The target is the UPF0102 protein GLUCOINTEAF2_0202038 from Komagataeibacter.

Target sequence: MTQQDARPAQTGRQRRGRRAFSDGMAAERLAIADLQARGWRVLLHRARTRWGEVDIVALRAGCLMFAEIKARPSLLAAGEAIRPSQVARIMNAAQFLCAANPDWAYDSIRFDVGAVLPGNVVEWIPDAFRQY

Starting nanobody, numbered sequentially along its chain: QVQLQESGGGLVQPGGSLRLSCAASGSNISKYYFGWYRQDPGKGRELVALIFADGGTYYAGSVKGRFTISRDNAKNTVYLEMSSLKPEDTAVYYCNALRISGSGGIRTFWGQGTQVTVSS

Predicted starting complex, target first:
């Protein structure tokens, strides 16, 4: 029985075969590649603040995006992982990062979730934190 | 609309102290991040100190232990207490107010700056 499968570390034999820590980094790298292919300039990866890490900060066409990346079996599962306390955390982190980087040129910000799905598919929940 | 006016700059000898003030008008400042930035001759602006809406603070390593940022929401004013001043602290100091709303809106305002010169 090899690595890939998921009850202790990840999930079933049909899953991507990734370890929990490796899945997080691999998922983030896939998300970054997807953003770059869509014309985003990635400003920060794993940006540390007193409210924890922000997975990705990226800029495109005056929009500054703060993204959390989740490796999940479906887009619905990635959306269900969003909690009100995570919203407060990312808002505070974003305010600090903007203050610490006054030379970033943007007109708006957005808080997105990137879902990395089976088959290395990246899908996005735009404005995933707006309702809070 | 927030308007910011810095004051308190001037010429001081090395080792001296100054207190900068940033008076805000137009809106209640309680939900804003406030920061002091400085622009060294020939460089871009750098962050010196922040005060968060919840009262927490951040200091650049070069000023930690010598500078103190504070806020008086009743007076709509932010302060920077500067002590043990060095010639390297010579710069124009700017106050900045920043707020990011949950809807993704951004509101940022800069003061016009106040000169601090540390020279014998």
């Amino acid at each position: 029985m090899t690595q890939q499968d998921a009850r202790p570390a990840q999930t079933g034999r049909q899953r991507r075969g990734r370890r929990a820590f490796s899945d997080g980094m691999a998922a983030e790298r896939l998300a970054i590649a997807d953003l770059q292919a869509r014309g985003w300039r990635v400003l920060l990866h794993r940006a540390r603040t007193r409210w924890g890490e922000v997975d990705i900060v990226a800029l495109r066409a005056g929009c500054l995006m703060f993204a959390e990346i989740k490796a999940r079996p479906s887009l619905l599962a990635a959306g269900e992982a969003i909690r009100p306390s995570q919203v407060a955390r990312i808002m505070n982190a974003a305010q600090f990062l903007c203050a610490a980087n006054p030379d970033w040129a943007y007109d708006s910000i957005r808080f997105d979730v990137g879902a990395v799905l089976p088959g290395n598919v990246v899908e996005w929940i735009p404005d995933a934190f707006r309702q809070y | 609309q927030v308007q910011l006016q810095e004051s308190g700059g001037g010429l001081v000898q090395p080792g001296g102290s100054l207190r900068l003030s940033c008076a805000a008008s137009g809106s209640n400042i309680s939900k804003y991040y406030f920061g002091w930035y400085r622009q060294d001759p020939g460089k871009g602006r750098e962050l010196v100190a922040l005060i968060f809406a919840d009262g927490g603070t951040y200091y650049a390593g070069s000023v930690k232990g010598r500078f103190t940022i504070s806020r008086d929401n009743a007076k709509n004013t932010v302060y920077l207490e500067m002590s043990s001043l060095k010639p390297e602290d010579t710069a124009v100091y700017y106050c900045n107010a920043l707020r990011i709303s949950g809807s993704g809106g951004i509101r940022t305002f800069w003061g016009q700056g106040t000169q601090v010169t540390v020279s014998s």

All structures and binding effects here are computed rather than measured, and may be mistaken.

## Variant 1: Thr57Tyr

Thr57Tyr puts an aromatic ring in the nanobody's CDR2 loop. The starting design has no reliable placement on the target, so Thr57 has no assignable partners. Computed binding is essentially unchanged, and the starting sequence remains the working design. The tyrosine only grazes target Arg50, probably burying too little surface to matter.

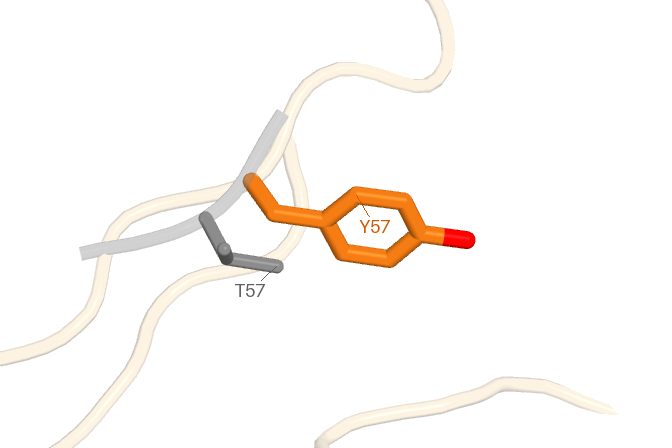
Thr57Tyr is shown with the old side chain gray and the new one orange; target residues, blue in other close-ups, are too distant to appear. In every panel, a dashed line is a polar contact in that particular model; a bond that most other predictions lack is treated as absent in the text.

## Variant 2: Ile106Met

Ile106Met exchanges a branched CDR3 side chain, whose contacts are undefined, for a more flexible one. The variant ranks worse and is dropped. Its placement is also uncertain, so no contact explains the decline.

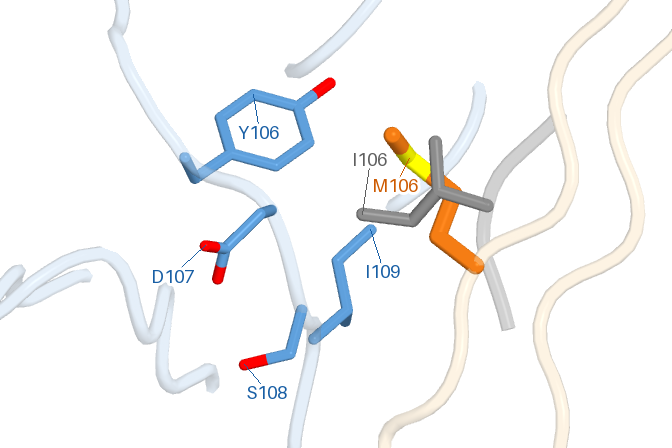
Binder Ile106Met is shown beside target Tyr106, Asp107, Ser108 and Ile109.

## Variant 3: Tyr33His + Ile100Val

Tyr33His + Ile100Val shrinks one side chain in CDR1 and another in CDR3, neither with established partners. The calculation disfavors the pair, and both original residues stay. No dependable complex emerges to show which mutation is responsible.

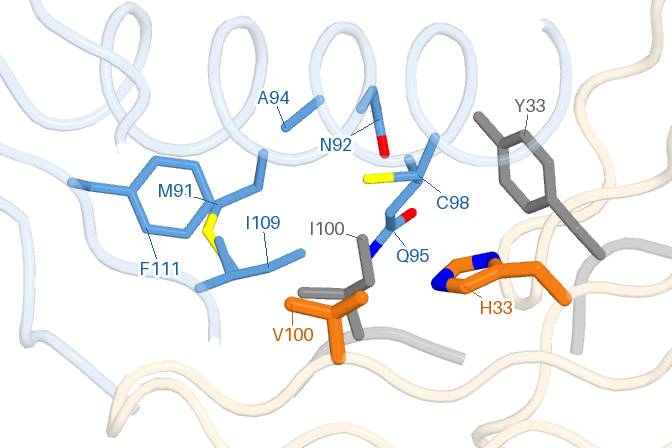
Tyr33His + Ile100Val is shown with target Met91, Gln95, Cys98, Ile109 and Phe111.

## Variant 4: Ile100Lys + Ser103His

Ile100Lys + Ser103His brings a positive charge and an imidazole ring to CDR3 positions whose contacts are unknown. Computed binding goes down, so neither is kept. The nanobody still lacks a settled position, leaving the cause open.

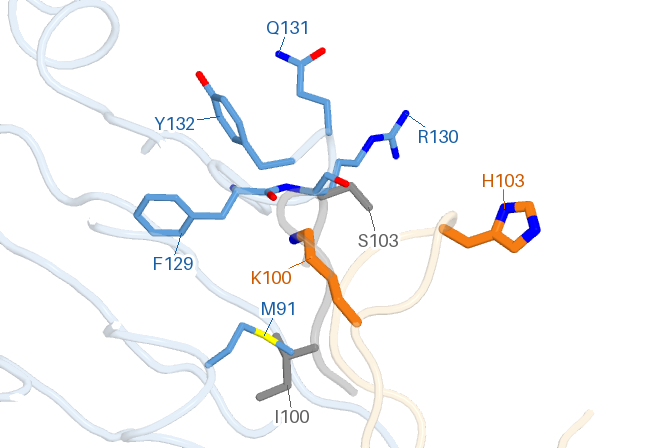
Ile100Lys + Ser103His is shown near target Met91, Phe129, Arg130, Gln131 and Tyr132, with the old binder overlaid on the new pose.

## Variant 5: Ile100Ala + Ile106Gly

Ile100Ala + Ile106Gly cuts back two CDR3 isoleucines that have no defined partners. The variant ranks about level with the working design and is not adopted. Binder Ala100 brushes target Ile109, Phe111 and Tyr132, while Gly106 forms a hydrogen bond with target Ile109, backbone to backbone. Such small residues may let the loop approach while offering little packing surface.

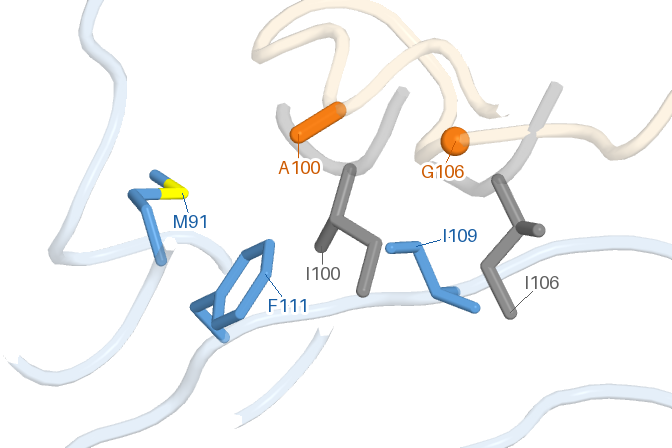
Ile100Ala + Ile106Gly is shown near target Met91, Ile109 and Phe111, with the old binder overlaid on the new pose.

## Variant 6: Phe52Trp + Leu98Glu

Phe52Trp + Leu98Glu enlarges a CDR2 ring and places a negative charge in CDR3. Neither old residue has assignable contacts. This variant is predicted to bind more weakly and is set aside. Without a trustworthy model of the complex, neither bulk nor charge can be singled out.

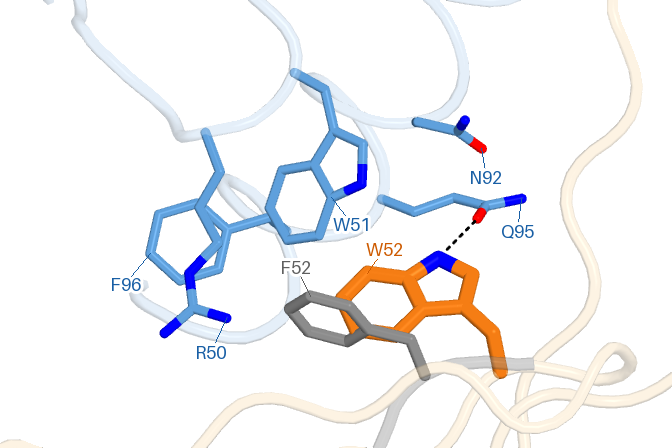
Phe52Trp is shown with target Arg50, Trp51, Asn92, Gln95 and Phe96.

## Variant 7: Phe52Leu + Leu98Lys

Phe52Leu + Leu98Lys gives the same two positions, still without defined partners, a smaller hydrophobic group and a positive charge. Computed binding goes up sharply, and this becomes the working design.

The nanobody now has a well-defined placement. Its Leu52 rests against target Trp51, Asn92 and Gln95, while Lys98 lightly touches target Cys98 and Tyr106. Leucine may fit between the tryptophan and the helix more easily than a rigid ring does, but because the mutations arrive together, neither can take the credit alone.

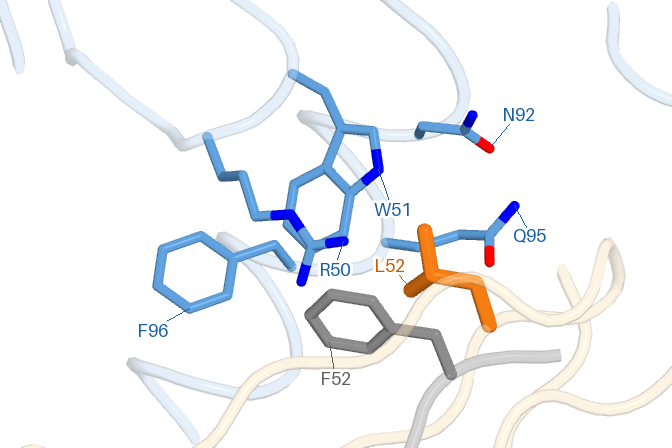
Phe52Leu is shown with target Arg50, Trp51, Asn92, Gln95 and Phe96.

## Variant 8: Asp54Trp + Ile100Tyr

Asp54Trp + Ile100Tyr introduces two large aromatics. In CDR2, Asp54 hydrogen-bonds to target Asn92; in CDR3, Ile100 lies against target Ile109. The variant ranks far worse and is discarded.

Trp54 meets target Asn92 and Gln131, and Tyr100 meets target Gln95, Ile109, Phe111 and Gln131. However, the hydrogen bond is gone, binder Leu52 leaves target Asn92, and binder Ile106 stops packing against target Asp107. The rings probably make their own contacts by displacing their neighbors.

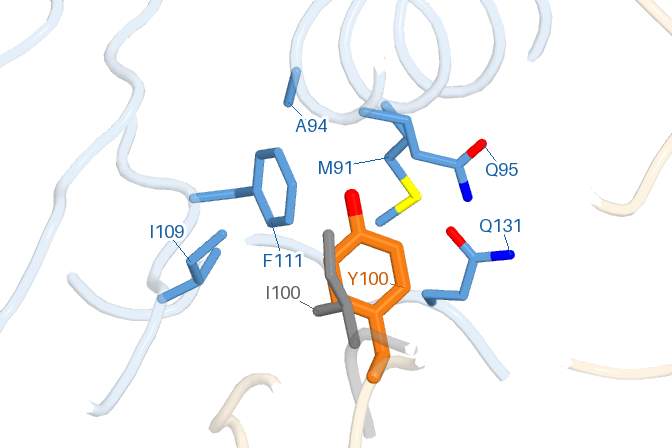
Ile100Tyr is shown among target Met91, Ala94, Gln95, Ile109, Phe111 and Gln131.

## Variant 9: Tyr33Leu + Tyr58Ala

Tyr33Leu + Tyr58Ala removes rings in CDR1 and CDR2 that touch Gln95 and Phe96, respectively, on the target helix. The pair is disfavored by the calculation and is not retained. Both contacts survive, and Ala58 also meets target Trp51, but binder Ile106 loses its packing against target Asp107. The smaller side chains may cover the helix less fully or shift the nanobody.

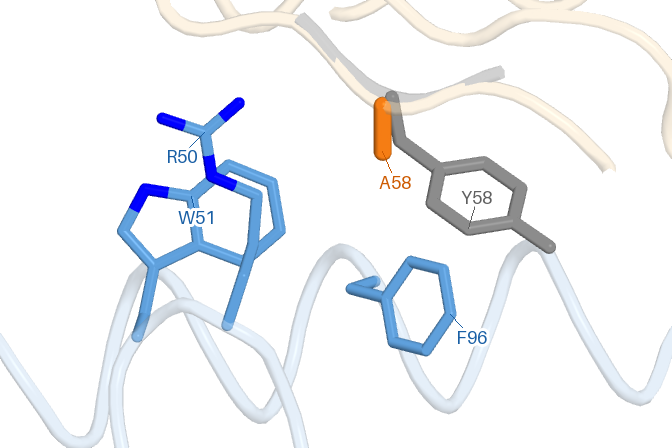
Tyr58Ala is shown beside target Arg50, Trp51 and Phe96.

## Variant 10: Lys98Trp

Lys98Trp replaces the CDR3 lysine that only skims target Cys98 and Tyr106. Computed binding falls steeply, so lysine stays. With tryptophan, the nanobody can no longer be placed reliably. A slender, flexible chain probably fits where a broad ring cannot: sparse contacts need not mean spare room.

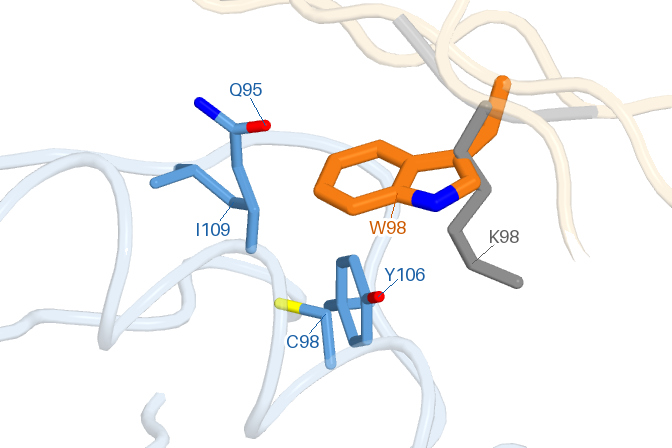
Binder Lys98Trp is shown with target Gln95, Cys98, Tyr106 and Ile109.

## Variant 11: Tyr33Ser + Leu52Phe

Tyr33Ser + Leu52Phe changes two residues that lean on target Gln95, with Leu52 also touching target Trp51 and Asn92. The variant is predicted to bind more weakly and is rejected.

Ser33 hydrogen-bonds to target Gln95, Phe52 keeps the leucine's partners, and binder Lys98 settles against target Cys98. Yet binder Asp54 loses its bond to target Asn92, and framework Leu47 leaves target Ala100, suggesting a less favorable seating. Since a defined complex survives with Phe52, Lys98 may have contributed to the gain in variant 7.

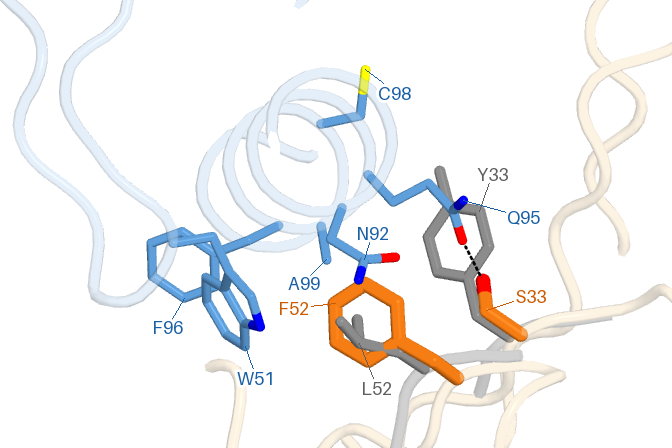
Tyr33Ser + Leu52Phe is shown with target Trp51, Asn92, Gln95, Phe96, Cys98 and Ala99.

## Variant 12: Tyr33Phe

Tyr33Phe removes only the hydroxyl from the CDR1 ring lying on target Gln95. The calculation favors this mutation, and it joins the working design.

Phe33 retains target Gln95 and adds target Cys98, which binder Lys98 now also presses against, although framework Tyr37 gives up packing with target Ala99. Burying a hydroxyl is costly unless it finds a hydrogen-bond partner, so a plain ring probably suits this part of the helix better.

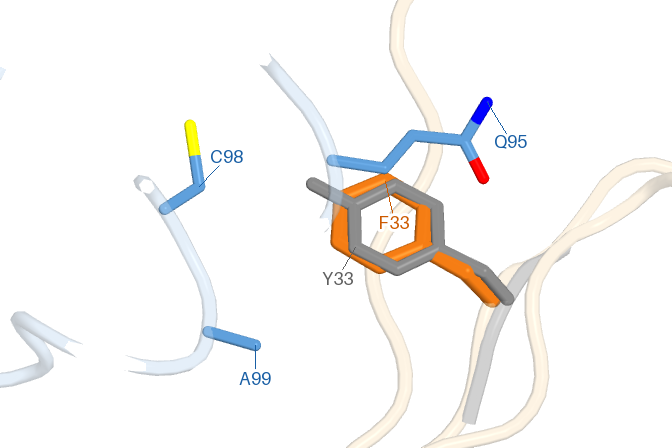
Tyr33Phe is shown beside target Gln95, Cys98 and Ala99.

## Variant 13: Ile100Leu + Ile106Val

Ile100Leu + Ile106Val reshapes two hydrophobic CDR3 residues. Ile100 touches target Ile109, while Ile106 lies along target Tyr106, Asp107 and Ile109 and shares a backbone hydrogen bond with that aspartate. Computed binding goes up, and both mutations are carried forward.

Leu100 nestles among target Met91, Ala94, Gln95, Phe111 and Gln131. Val106 keeps the isoleucine's contacts and adds target Ser108, and binder Lys98 trades packing against target Cys98 for a hydrogen bond to target Tyr106. Binder Leu47 loses target Ala100, and binder Gly104 loses its backbone bond to target Ile109. Leucine branches farther from the backbone than isoleucine and may fill this pocket better, though its contribution is not isolated.

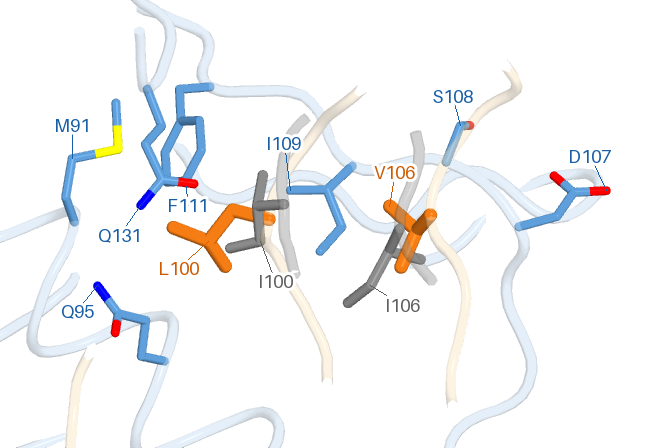
Ile100Leu + Ile106Val is shown with target Met91, Gln95, Asp107, Ser108, Ile109, Phe111 and Gln131.

## Variant 14: Leu100Ser

Leu100Ser substitutes a small polar residue for the leucine surrounded by target Met91, Ala94, Gln95, Phe111 and Gln131. The variant is predicted to bind much more weakly, and leucine is retained.

Ser100 hydrogen-bonds to target Gln131 but gives up the packing. Binder Gly104 regains its backbone bond to target Ile109, Lys98 returns from target Tyr106 to Cys98, and Val106 stops packing against target Asp107. The new polar contacts apparently cannot repay the loss of buried hydrophobic surface.

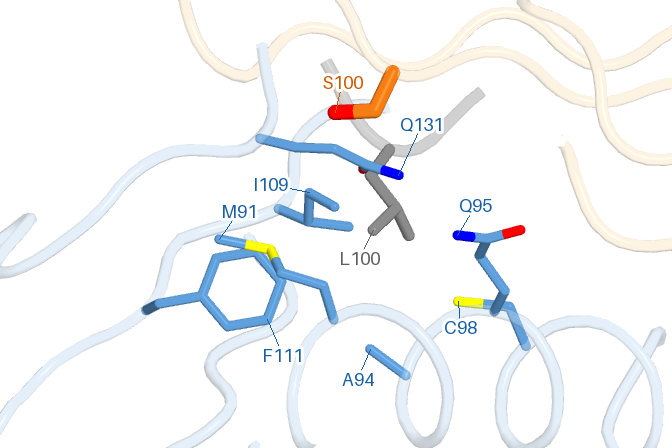
Leu100Ser is shown among target Met91, Ala94, Gln95, Phe111 and Gln131.

## Variant 15: Tyr58Ser + Val106Ala

Tyr58Ser + Val106Ala trims the CDR2 ring on target Phe96 and the CDR3 valine along target residues 106 to 109. Computed binding holds roughly steady, and the working design stands. Ser58 touches target Trp51, Ala106 has no consistent partner, and binder Lys98 loses its bond to target Tyr106. The contacts do not explain why so little changes, but the lost interactions appear dispensable in this combination.

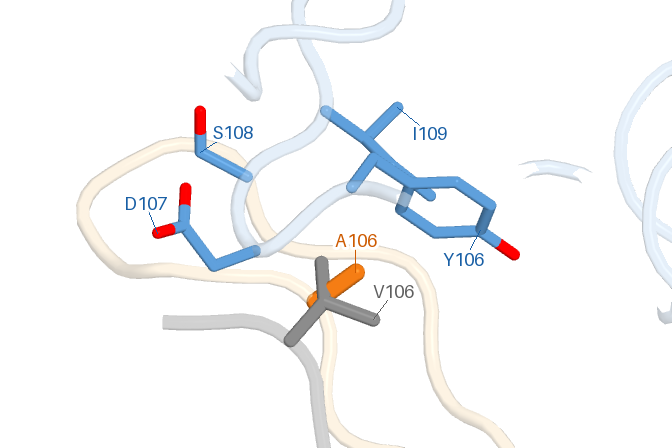
Binder Val106Ala is shown beside target Tyr106, Asp107, Ser108 and Ile109.

## Variant 16: Leu52Ala + Asp54Ser

Leu52Ala + Asp54Ser shortens two CDR2 residues: the leucine against target Trp51, Asn92 and Gln95, and the aspartate bonded to that same asparagine. The calculation strongly disfavors the pair, and neither is kept. The complex becomes poorly defined, possibly because alanine leaves a gap, serine alters the hydrogen bonding, or both.

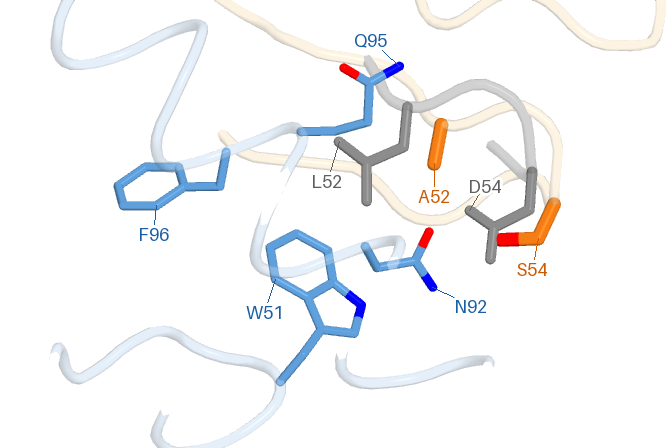
Leu52Ala + Asp54Ser is shown with target Trp51, Asn92, Gln95 and Phe96.

## Variant 17: Asp54Ser

Asp54Ser alone changes the hydrogen-bond partner of target Asn92. The variant ranks about the same, and aspartate stays. Serine also bonds to Asn92, so a negative charge seems unnecessary. By comparison, the large loss in variant 16 probably comes mainly from removing the Leu52 side chain.

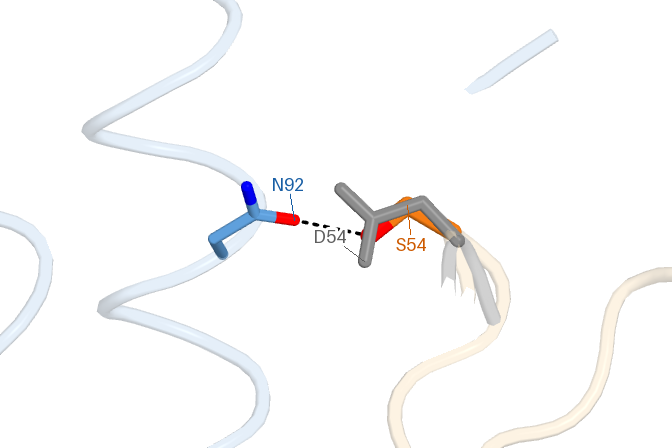
Asp54Ser is shown beside target Asn92.

## Variant 18: Asp54Lys + Tyr58Arg

Asp54Lys + Tyr58Arg puts long, positive side chains in place of the aspartate bonded to target Asn92 and the tyrosine resting on target Phe96. Computed binding goes down sharply, and the pair is discarded.

Lys54 finds no lasting partner, while Arg58 lies against target Arg50, Trp51 and Phe96. Farther away, binder Lys98 and Val106 lose their hydrogen bonds to target Tyr106 and Asp107. The missing Asn92 bond and repulsion near target Arg50 could both contribute.

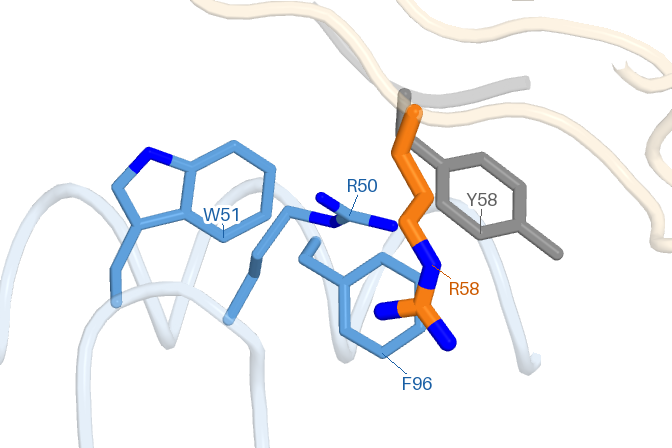
Tyr58Arg is shown beside target Arg50, Trp51 and Phe96.

## The resulting design

The best design overall is variant 13, which carries Tyr33Phe + Phe52Leu + Leu98Lys + Ile100Leu + Ile106Val. It is predicted to bind far more tightly than the starting nanobody, with a confidently modelled interface.

Final sequence: QVQLQESGGGLVQPGGSLRLSCAASGSNISKYFFGWYRQDPGKGRELVALILADGGTYYAGSVKGRFTISRDNAKNTVYLEMSSLKPEDTAVYYCNAKRLSGSGGVRTFWGQGTQVTVSS

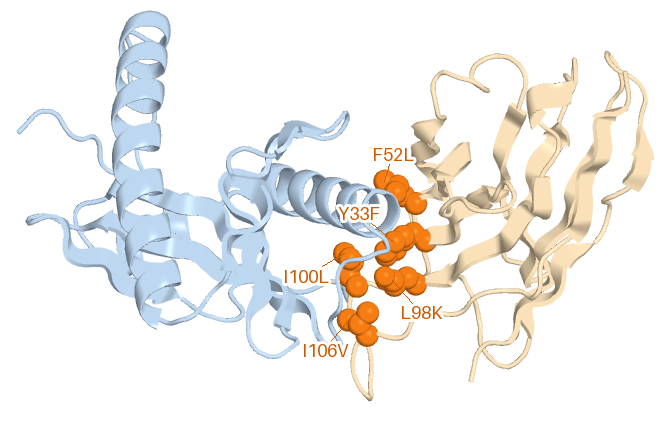
The whole final complex is shown with the target pale blue, the binder pale orange and the mutated side chains as orange spheres.

The predictions favor a binder that covers the target helix from Met91 to Ala99, and its flanking residues, with closely fitted hydrophobic side chains. Leucine is preferred at binder position 52, beside target Trp51, and at position 100, among target Met91, Ala94 and Phe111. Position 33 does best with a plain aromatic ring over target Gln95 and Cys98.

Around this core, the calculation favors a flexible lysine at binder position 98, reaching target Tyr106, and a short hydrogen-bonding residue at 54, either aspartate or serine, facing target Asn92. Binder Lys31 and Ser101 add hydrogen bonds to the backbone at the target's C-terminus, while Tyr37, Leu47 and Leu50 gather around target Ala99, although no variant tests these. Binder positions 58 and 106 tolerate smaller residues together.

The predictions argue most directly against tryptophan at binder position 98 and a small polar residue at 100. Paired mutations also warn against alanine at 52, large rings at 54 and 100, and positive charges at 54 and 58. They favor side chains that fill the available space while leaving their neighbors' contacts in place.